User: The target is a DUF433 domain-containing protein from the Bacteroidota/Chlorobiota group: MNTVNERITINPEQCGGQPCIRGMRIRVIDILDLLSSGLSVKEILTELPDLEKEDIKSAIKFARNRTNNN
The starting nanobody, numbered sequentially, is: QVQLQESGGGLVQPGGSLRLSCAASGSSISKYYMGWYRQAPGKQREQVATIATRGLTLYADSVKGRFTISRDNAKNTVYLQMNSLKPEDTAVYYCNARPGKSTNPEDDSWGQGTQVTVSS

Folding the sequences together gives this model.
């Protein structure tokens, strides 16, 4: 298991090697898709109560870094 | 702790439909994130669909609009309705249960898999 930052992990045995939240079965792309479909952070945390606000922030930061680093 | 048994796989023509079932025993699935994964020969296992403890569903882009995951906590069972099937959907499909707060992959439970083959 590789931790890219404190809350994002990449593990071939979890999420097919895609970046996901703290080893959970929730991918960074899943968070981004929920946000882009119009869910607020509060709504996401209500529907996925095992997430924390910092998990969503970490997912956004990860995606920003990928955009900058190509 | 929870044991999973998939069923409903088979051979189907392109454009057809199948419904997979995942029967759970040993524990209630109500506190588990339930999911379907698939693995085609020579490919990595990929997440197909996940249903959270409160019912939120997440799908891979390749199956959105065609596949529907659902759960019936009273029957301790999860379903994957697969419509408009394509040859690319051919794979072994696995049911997965992950405790909602776990970050340890050893806490996951996996089924044995069911083969889905989409061919003319």
């Amino acid at each position: 298991m590789n931790t890219v930052n404190e809350r994002i992990t990449i593990n071939p045995e979890q999420c097919g090697g895609q970046p996901c939240i703290r080893g959970m079965r929730i991918r960074v792309i899943d968070i981004l898709d929920l946000l882009s479909s119009g869910l607020s952070v509060k709504e996401i945390l209500t529907e996925l109560p095992d997430l924390e606000k910092e998990d969503i922030k970490s997912a956004i930061k990860f995606a920003r870094n990928r955009t900058n680093n190509n | 702790q929870v044991q999973l048994q998939e069923s409903g796989g088979g051979l189907v023509q392109p454009g057809g439909s199948l419904r997979l079932s995942c029967a759970a025993s040993g524990s209630s699935i109500s506190k588990y994130y339930m999911g379907w994964y698939r693995q085609a020969p020579g490919k990595q296992r990929e997440q197909v669909a996940t249903i959270a403890t409160r019912g939120l569903t997440l799908y891979a882009d390749s199956v959105k609009g065609r596949f529907t995951i659902s759960r019936d906590n009273a029957k301790n069972t999860v379903y994957l309705q697969m419509n408009s099937l394509k040859p690319e959907d051919t794979a072994v499909y696995y049911c997965n249960a992950r405790p909602g707060k776990s970050t340890n992959p050893e806490d996951d439970s996996w089924g044995q898999g069911t083969q889905v083959t989409v061919s003319s």

Advisor: All structures and effects here are computed predictions of the interface, not measurements.

User: What does R98Y do in the binder's CDR3?

Advisor: R98 has no defined contacts, since the starting nanobody has no reliable pose. With the mutation, predicted binding is improved. Y98 rests against target M24 and R25, probably a better partner for that arginine than another positive charge. This becomes the parent sequence.

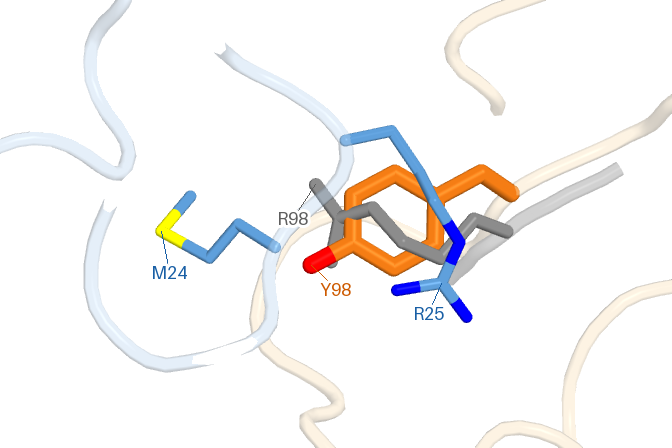
R98Y beside target M24 and R25, with the old side chain gray, the new one orange and target residues blue. Throughout, dashed lines are the polar contacts of just the one model drawn; only those that persist from model to model count as bonds in the text.

User: What about L56E and L58D in CDR2, with K101G and S102Q in CDR3?

Advisor: The leucines cover target L34, with L56 also reaching E47 and L48, and L58 reaching D30. K101 lies against target D50, and S102 grazes G23 and R25. Computed binding drops sharply, leaving no dependable pose. Putting acids on a greasy patch flanked by target acids is a likely cause, though no mutation is isolated.

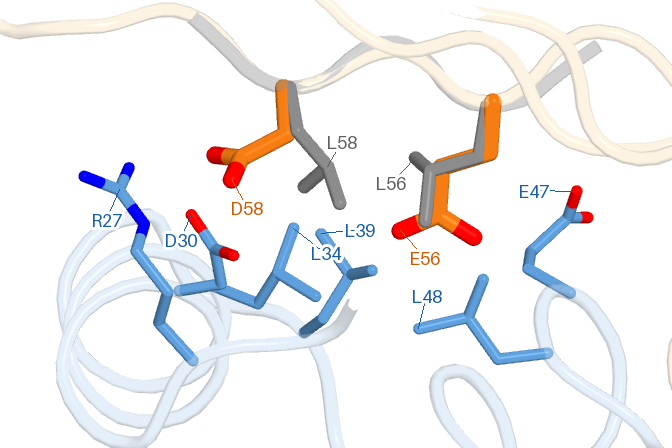
L56E and L58D laid onto the earlier pose, near target D30, L34, E47 and L48.

User: And K101P with S102E?

Advisor: Starting again from K101 on target D50 and S102 skimming G23 and R25, this design comes out ahead in the prediction. The pose shifts, and P101 nestles against target M24, R25, I26 and D50, making a backbone-to-backbone hydrogen bond with R25. Binder T103 gains hydrogen bonds to R25, and binder R54 gains one to the target's T46 backbone. Proline may brace the loop, outweighing E102's unfavorable closeness to D50. Both mutations are kept.

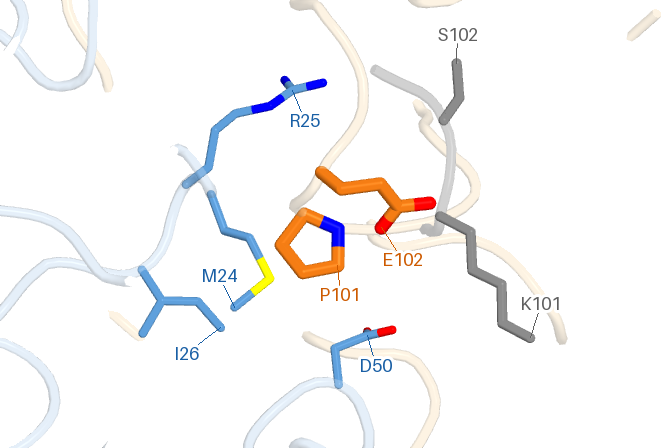
K101P and S102E by target M24, R25, I26 and D50, with the old binder laid onto the new pose.

User: How do Y98F, E102Y, N104S and D108G fare, all in CDR3?

Advisor: Y98 leans on target R25, N104 brushes it and D108 forms a salt bridge with it, while E102 sits near target D50. The design is a much poorer predicted binder, with no settled pose. Losing the salt bridge could matter, but the four effects cannot be separated.

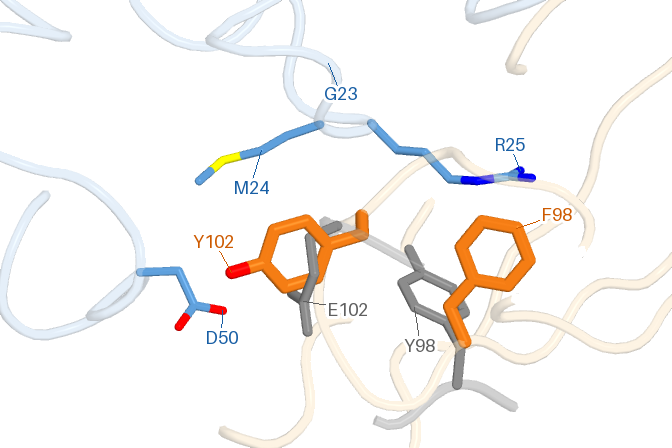
E102Y and Y98F near target M24, R25 and D50.

User: Suppose the mutations are Y98W and N104S?

Advisor: Both old residues meet target R25, Y98 firmly and N104 lightly. Predicted binding is greatly reduced. W98 touches target M24 and R25, but S104 has no stable contact, and binder P101 loses its hold on R25 and I26, including the backbone bond. The larger ring may displace the loop, or serine may support it poorly.

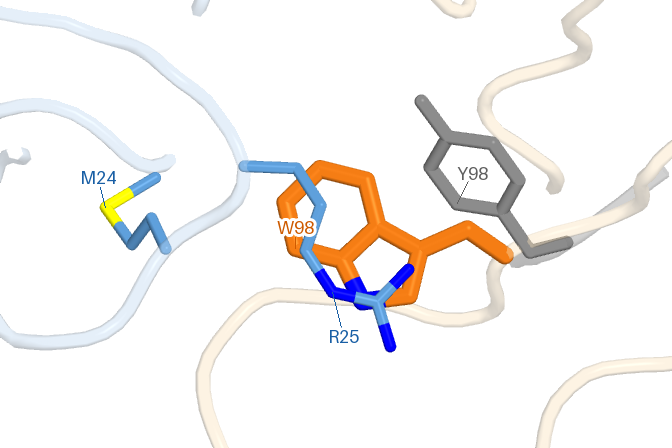
Y98W next to target M24 and R25.

User: What happens with R54Q alone, in CDR2?

Advisor: R54 hydrogen-bonds to the backbone of target T46. Replacing it is predicted to impair binding. Q54 only skims target T46 and E47, suggesting that arginine's reach and charge suit this acidic helix end.

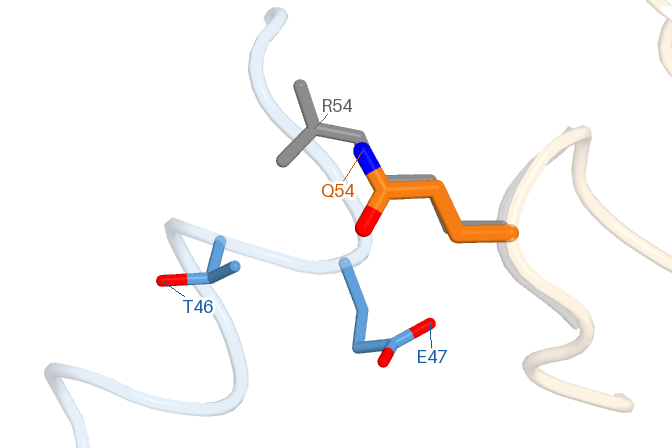
R54Q beside target T46 and E47.

User: And L56V together with N104H?

Advisor: L56 sits against target L34, E47 and L48, and N104 just reaches target R25. Computed binding goes up. V56 keeps the same three neighbors, while H104 lightly touches target Q14 and R25. Such similar contacts do not explain the gain. Both mutations join the parent sequence.

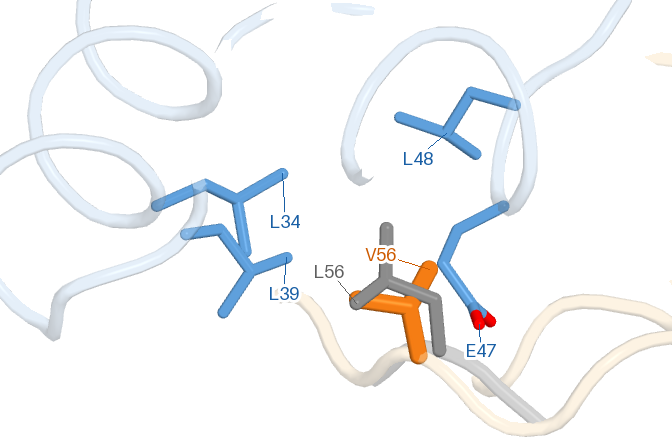
L56V among target L34, L39, E47 and L48.

User: What about A52L, T57I and Y59E in CDR2, plus H104L?

Advisor: Three contacts are faint: A52 with target E47 and L48, T57 with L34, and H104 with Q14 and R25. The backbone of Y59 hydrogen-bonds to target R27. This design falls far behind in the prediction and cannot be placed reliably. Leucine might crowd the space at binder position 52, though any of the four could be responsible.

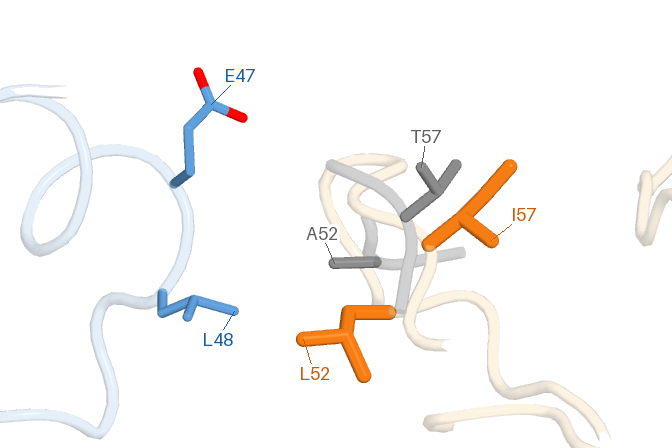
A52L and T57I near target E47 and L48.

User: How about T53I and Y59F in CDR2, with Y98F and E102S in CDR3?

Advisor: T53 has no lasting target contact, Y59 bonds through its backbone to target R27, Y98 rests on R25, and E102 is close to D50. The result is a better predicted binder. F59 and F98 preserve those contacts, so neither hydroxyl seems necessary, and I53 still makes no steady contact. S102 grazes target M24 and D50 without the charge repulsion, which plausibly helps. All four are carried forward.

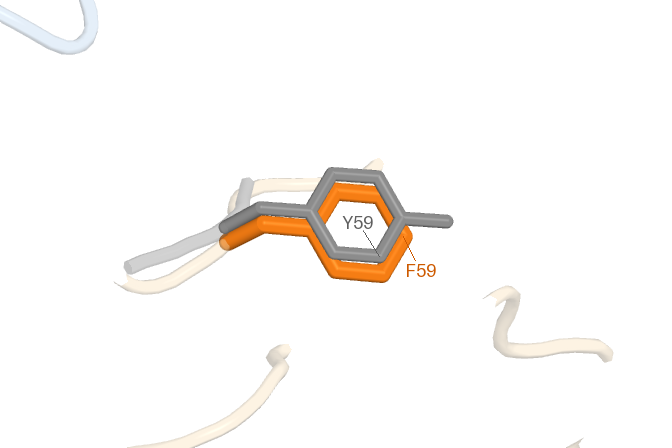
Y59F, with no target residue close enough to be drawn.

User: What comes of Y33F in CDR1, along with L58R, F98Y and P105L?

Advisor: Binder Y33 lies on target L48, L58 on D30 and L34, and both F98 and P105 on R25. Computed binding goes down steeply, and no trustworthy pose remains. Tyrosine has already served at position 98, so suspicion falls on the others, perhaps a long, charged arginine over target L34 or the loss of a rigid proline.

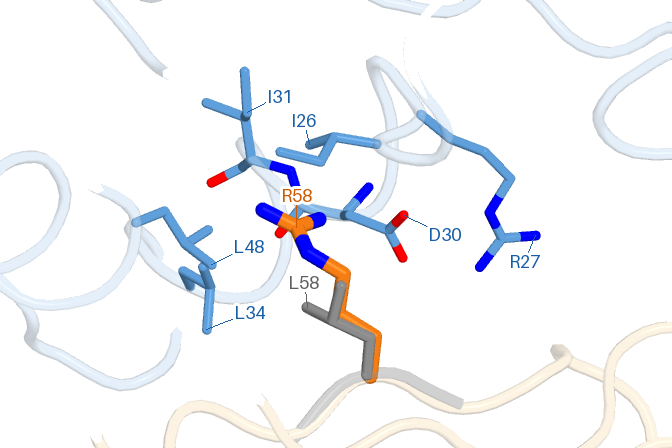
L58R laid onto the earlier pose, near target R27, D30, L34 and L48.

User: What does P101K do by itself?

Advisor: P101 contacts target M24, R25, I26 and D50 and shares a backbone hydrogen bond with R25. The design comes out well behind in the prediction. K101 retains only D50, and although new hydrogen bonds form elsewhere, the backbone bonds from binder F59 to target R27 and binder T103 to target R25 disappear. Proline's compact ring apparently seats the loop in a way lysine cannot, despite lysine's favorable charge.

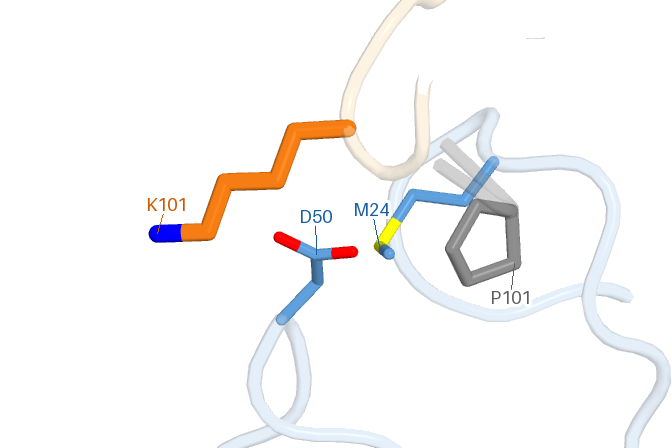
P101K near target M24 and D50, with the old binder laid onto the new pose.

User: And F98L with P105K?

Advisor: F98 and P105 both press against target R25. Predicted binding is strongly reduced, without a convincing pose. Leucine offers arginine no aromatic face, and lysine brings a like charge, so either could be at fault.

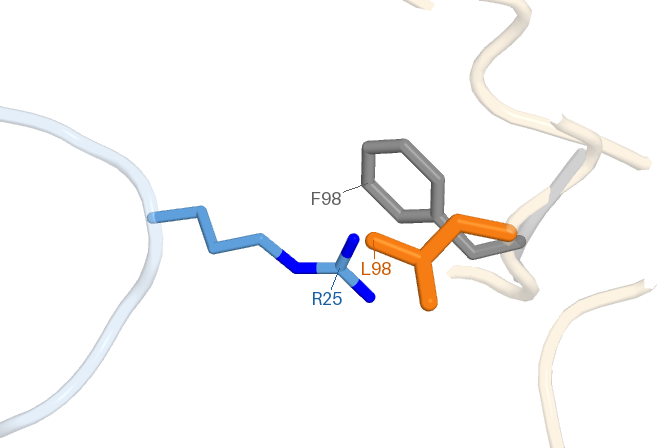
F98L laid onto the earlier pose, beside target R25.

User: What about T57A, F59Y, F98H and P101G?

Advisor: T57 brushes target L34, F59's backbone bonds to R27, F98 leans on R25, and P101 meets M24 through I26 and D50. These mutations are predicted to impair binding severely. The pose shifts: Y59 and H98 keep their partners, A57 loses its light contact, and G101 has only a backbone hydrogen bond to target D50. Binder Y33 and V56 both leave target L48. A floppier loop without proline's packing is a plausible contributor.

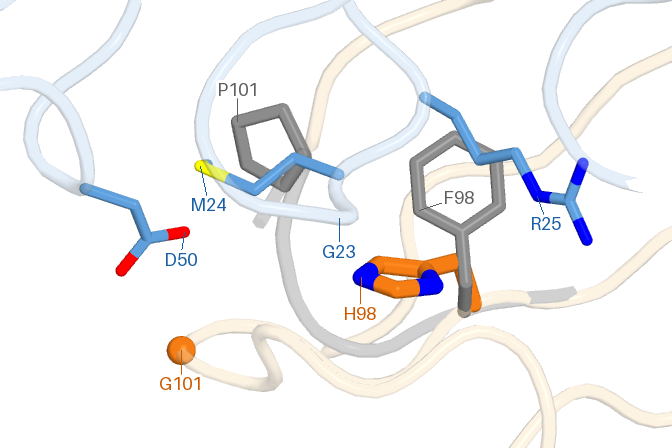
P101G and F98H near target M24, R25 and D50, with the old binder laid onto the new pose.

User: How does R54K fare alongside P101A?

Advisor: R54 lies along target T46 and E47 and bonds to the T46 backbone, while P101 sits against M24, R25, I26 and D50. Computed binding goes down. K54 touches only T46, without the hydrogen bond. A101 keeps the backbone bond to target R25 and adds one to D50, but no longer nestles against R25. Either loss may account for the decline.

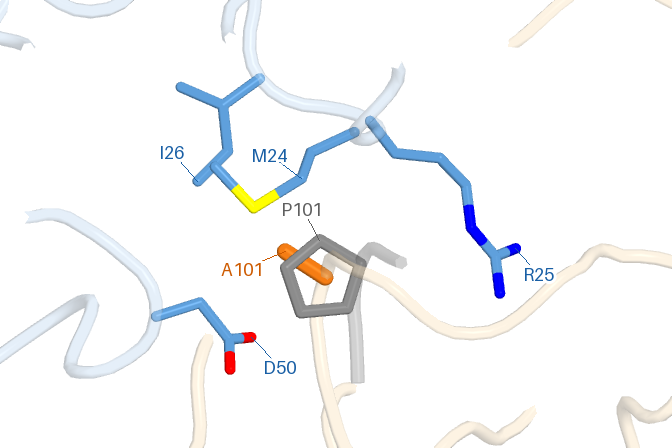
P101A among target M24, R25, I26 and D50.

User: And G55L in CDR2?

Advisor: G55 makes only glancing contact with target E47. The mutant is a poorer predicted binder, even though L55 forms a backbone hydrogen bond to E47 and binder R54 gains a salt bridge with it. The contacts do not explain this, but the turn may need glycine's backbone freedom.

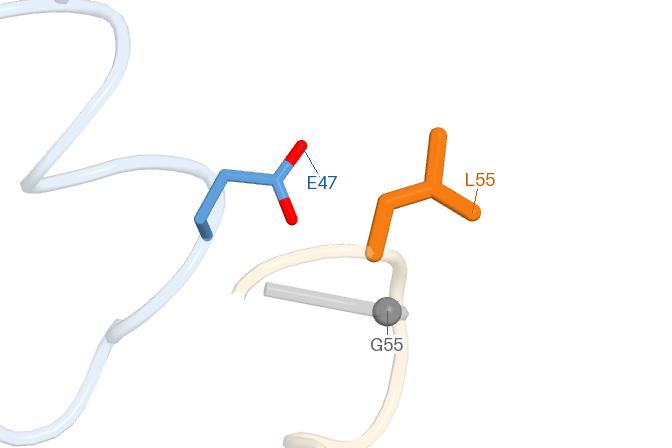
G55L beside target E47.

User: What about Y33Q with P105A?

Advisor: Binder Y33 covers target L48, and P105 flanks target R25. The design lands far behind in the prediction, with its placement uncertain. Removing a ring from each site probably weakens the packing, though their shares are unknown.

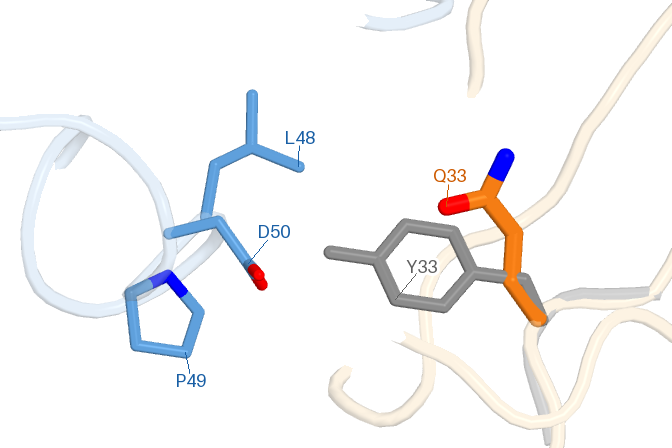
Y33Q laid onto the earlier pose, near target L48, P49 and D50.

User: Which design is best overall, and what does this target want?

Advisor: The best is the parent sequence carrying T53I, L56V, Y59F, R98F, K101P and N104H. It is a far better predicted binder than the start, with a confidently modelled interface: QVQLQESGGGLVQPGGSLRLSCAASGSSISKYYMGWYRQAPGKQREQVATIAIRGVTLFADSVKGRFTISRDNAKNTVYLQMNSLKPEDTAVYYCNAFPGPSTHPEDDSWGQGTQVTVSS

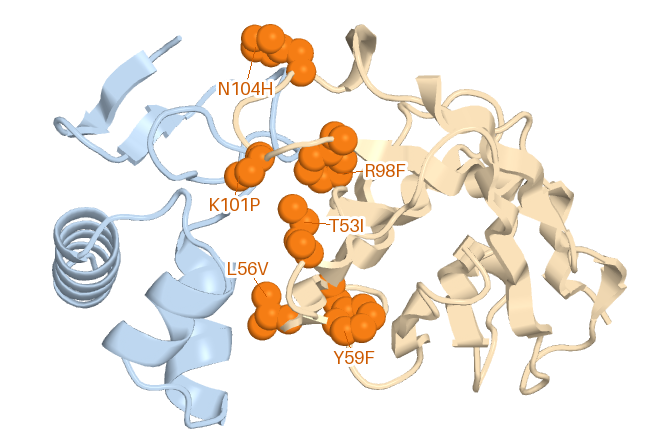
The whole final complex, with the target pale blue, the binder pale orange and side chains that differ from the start as orange spheres.

The predictions favor a CDR3 gathered around target R25: phenylalanine or tyrosine at binder position 98, prolines at 101 and 105, hydrogen bonds from T103 and a salt bridge from D108. Proline at 101 has the most direct support, while the case for P105 and D108 rests on contacts and combined mutations.

Over target L34 and L48, they favor hydrophobic packing from binder Y33, V56 and L58. Beside target T46 and E47, they prefer arginine at binder position 54 and glycine at 55. Target R27 pairs with the binder's F59 backbone and framework D61, and target D33 forms a salt bridge with framework K64.

The predictions argue against lysine at binder position 101, glutamine at 54 and leucine at 55. Less directly, they discourage charges at 56 and 58, an acid facing target D50, and tryptophan or a nonaromatic side chain at 98.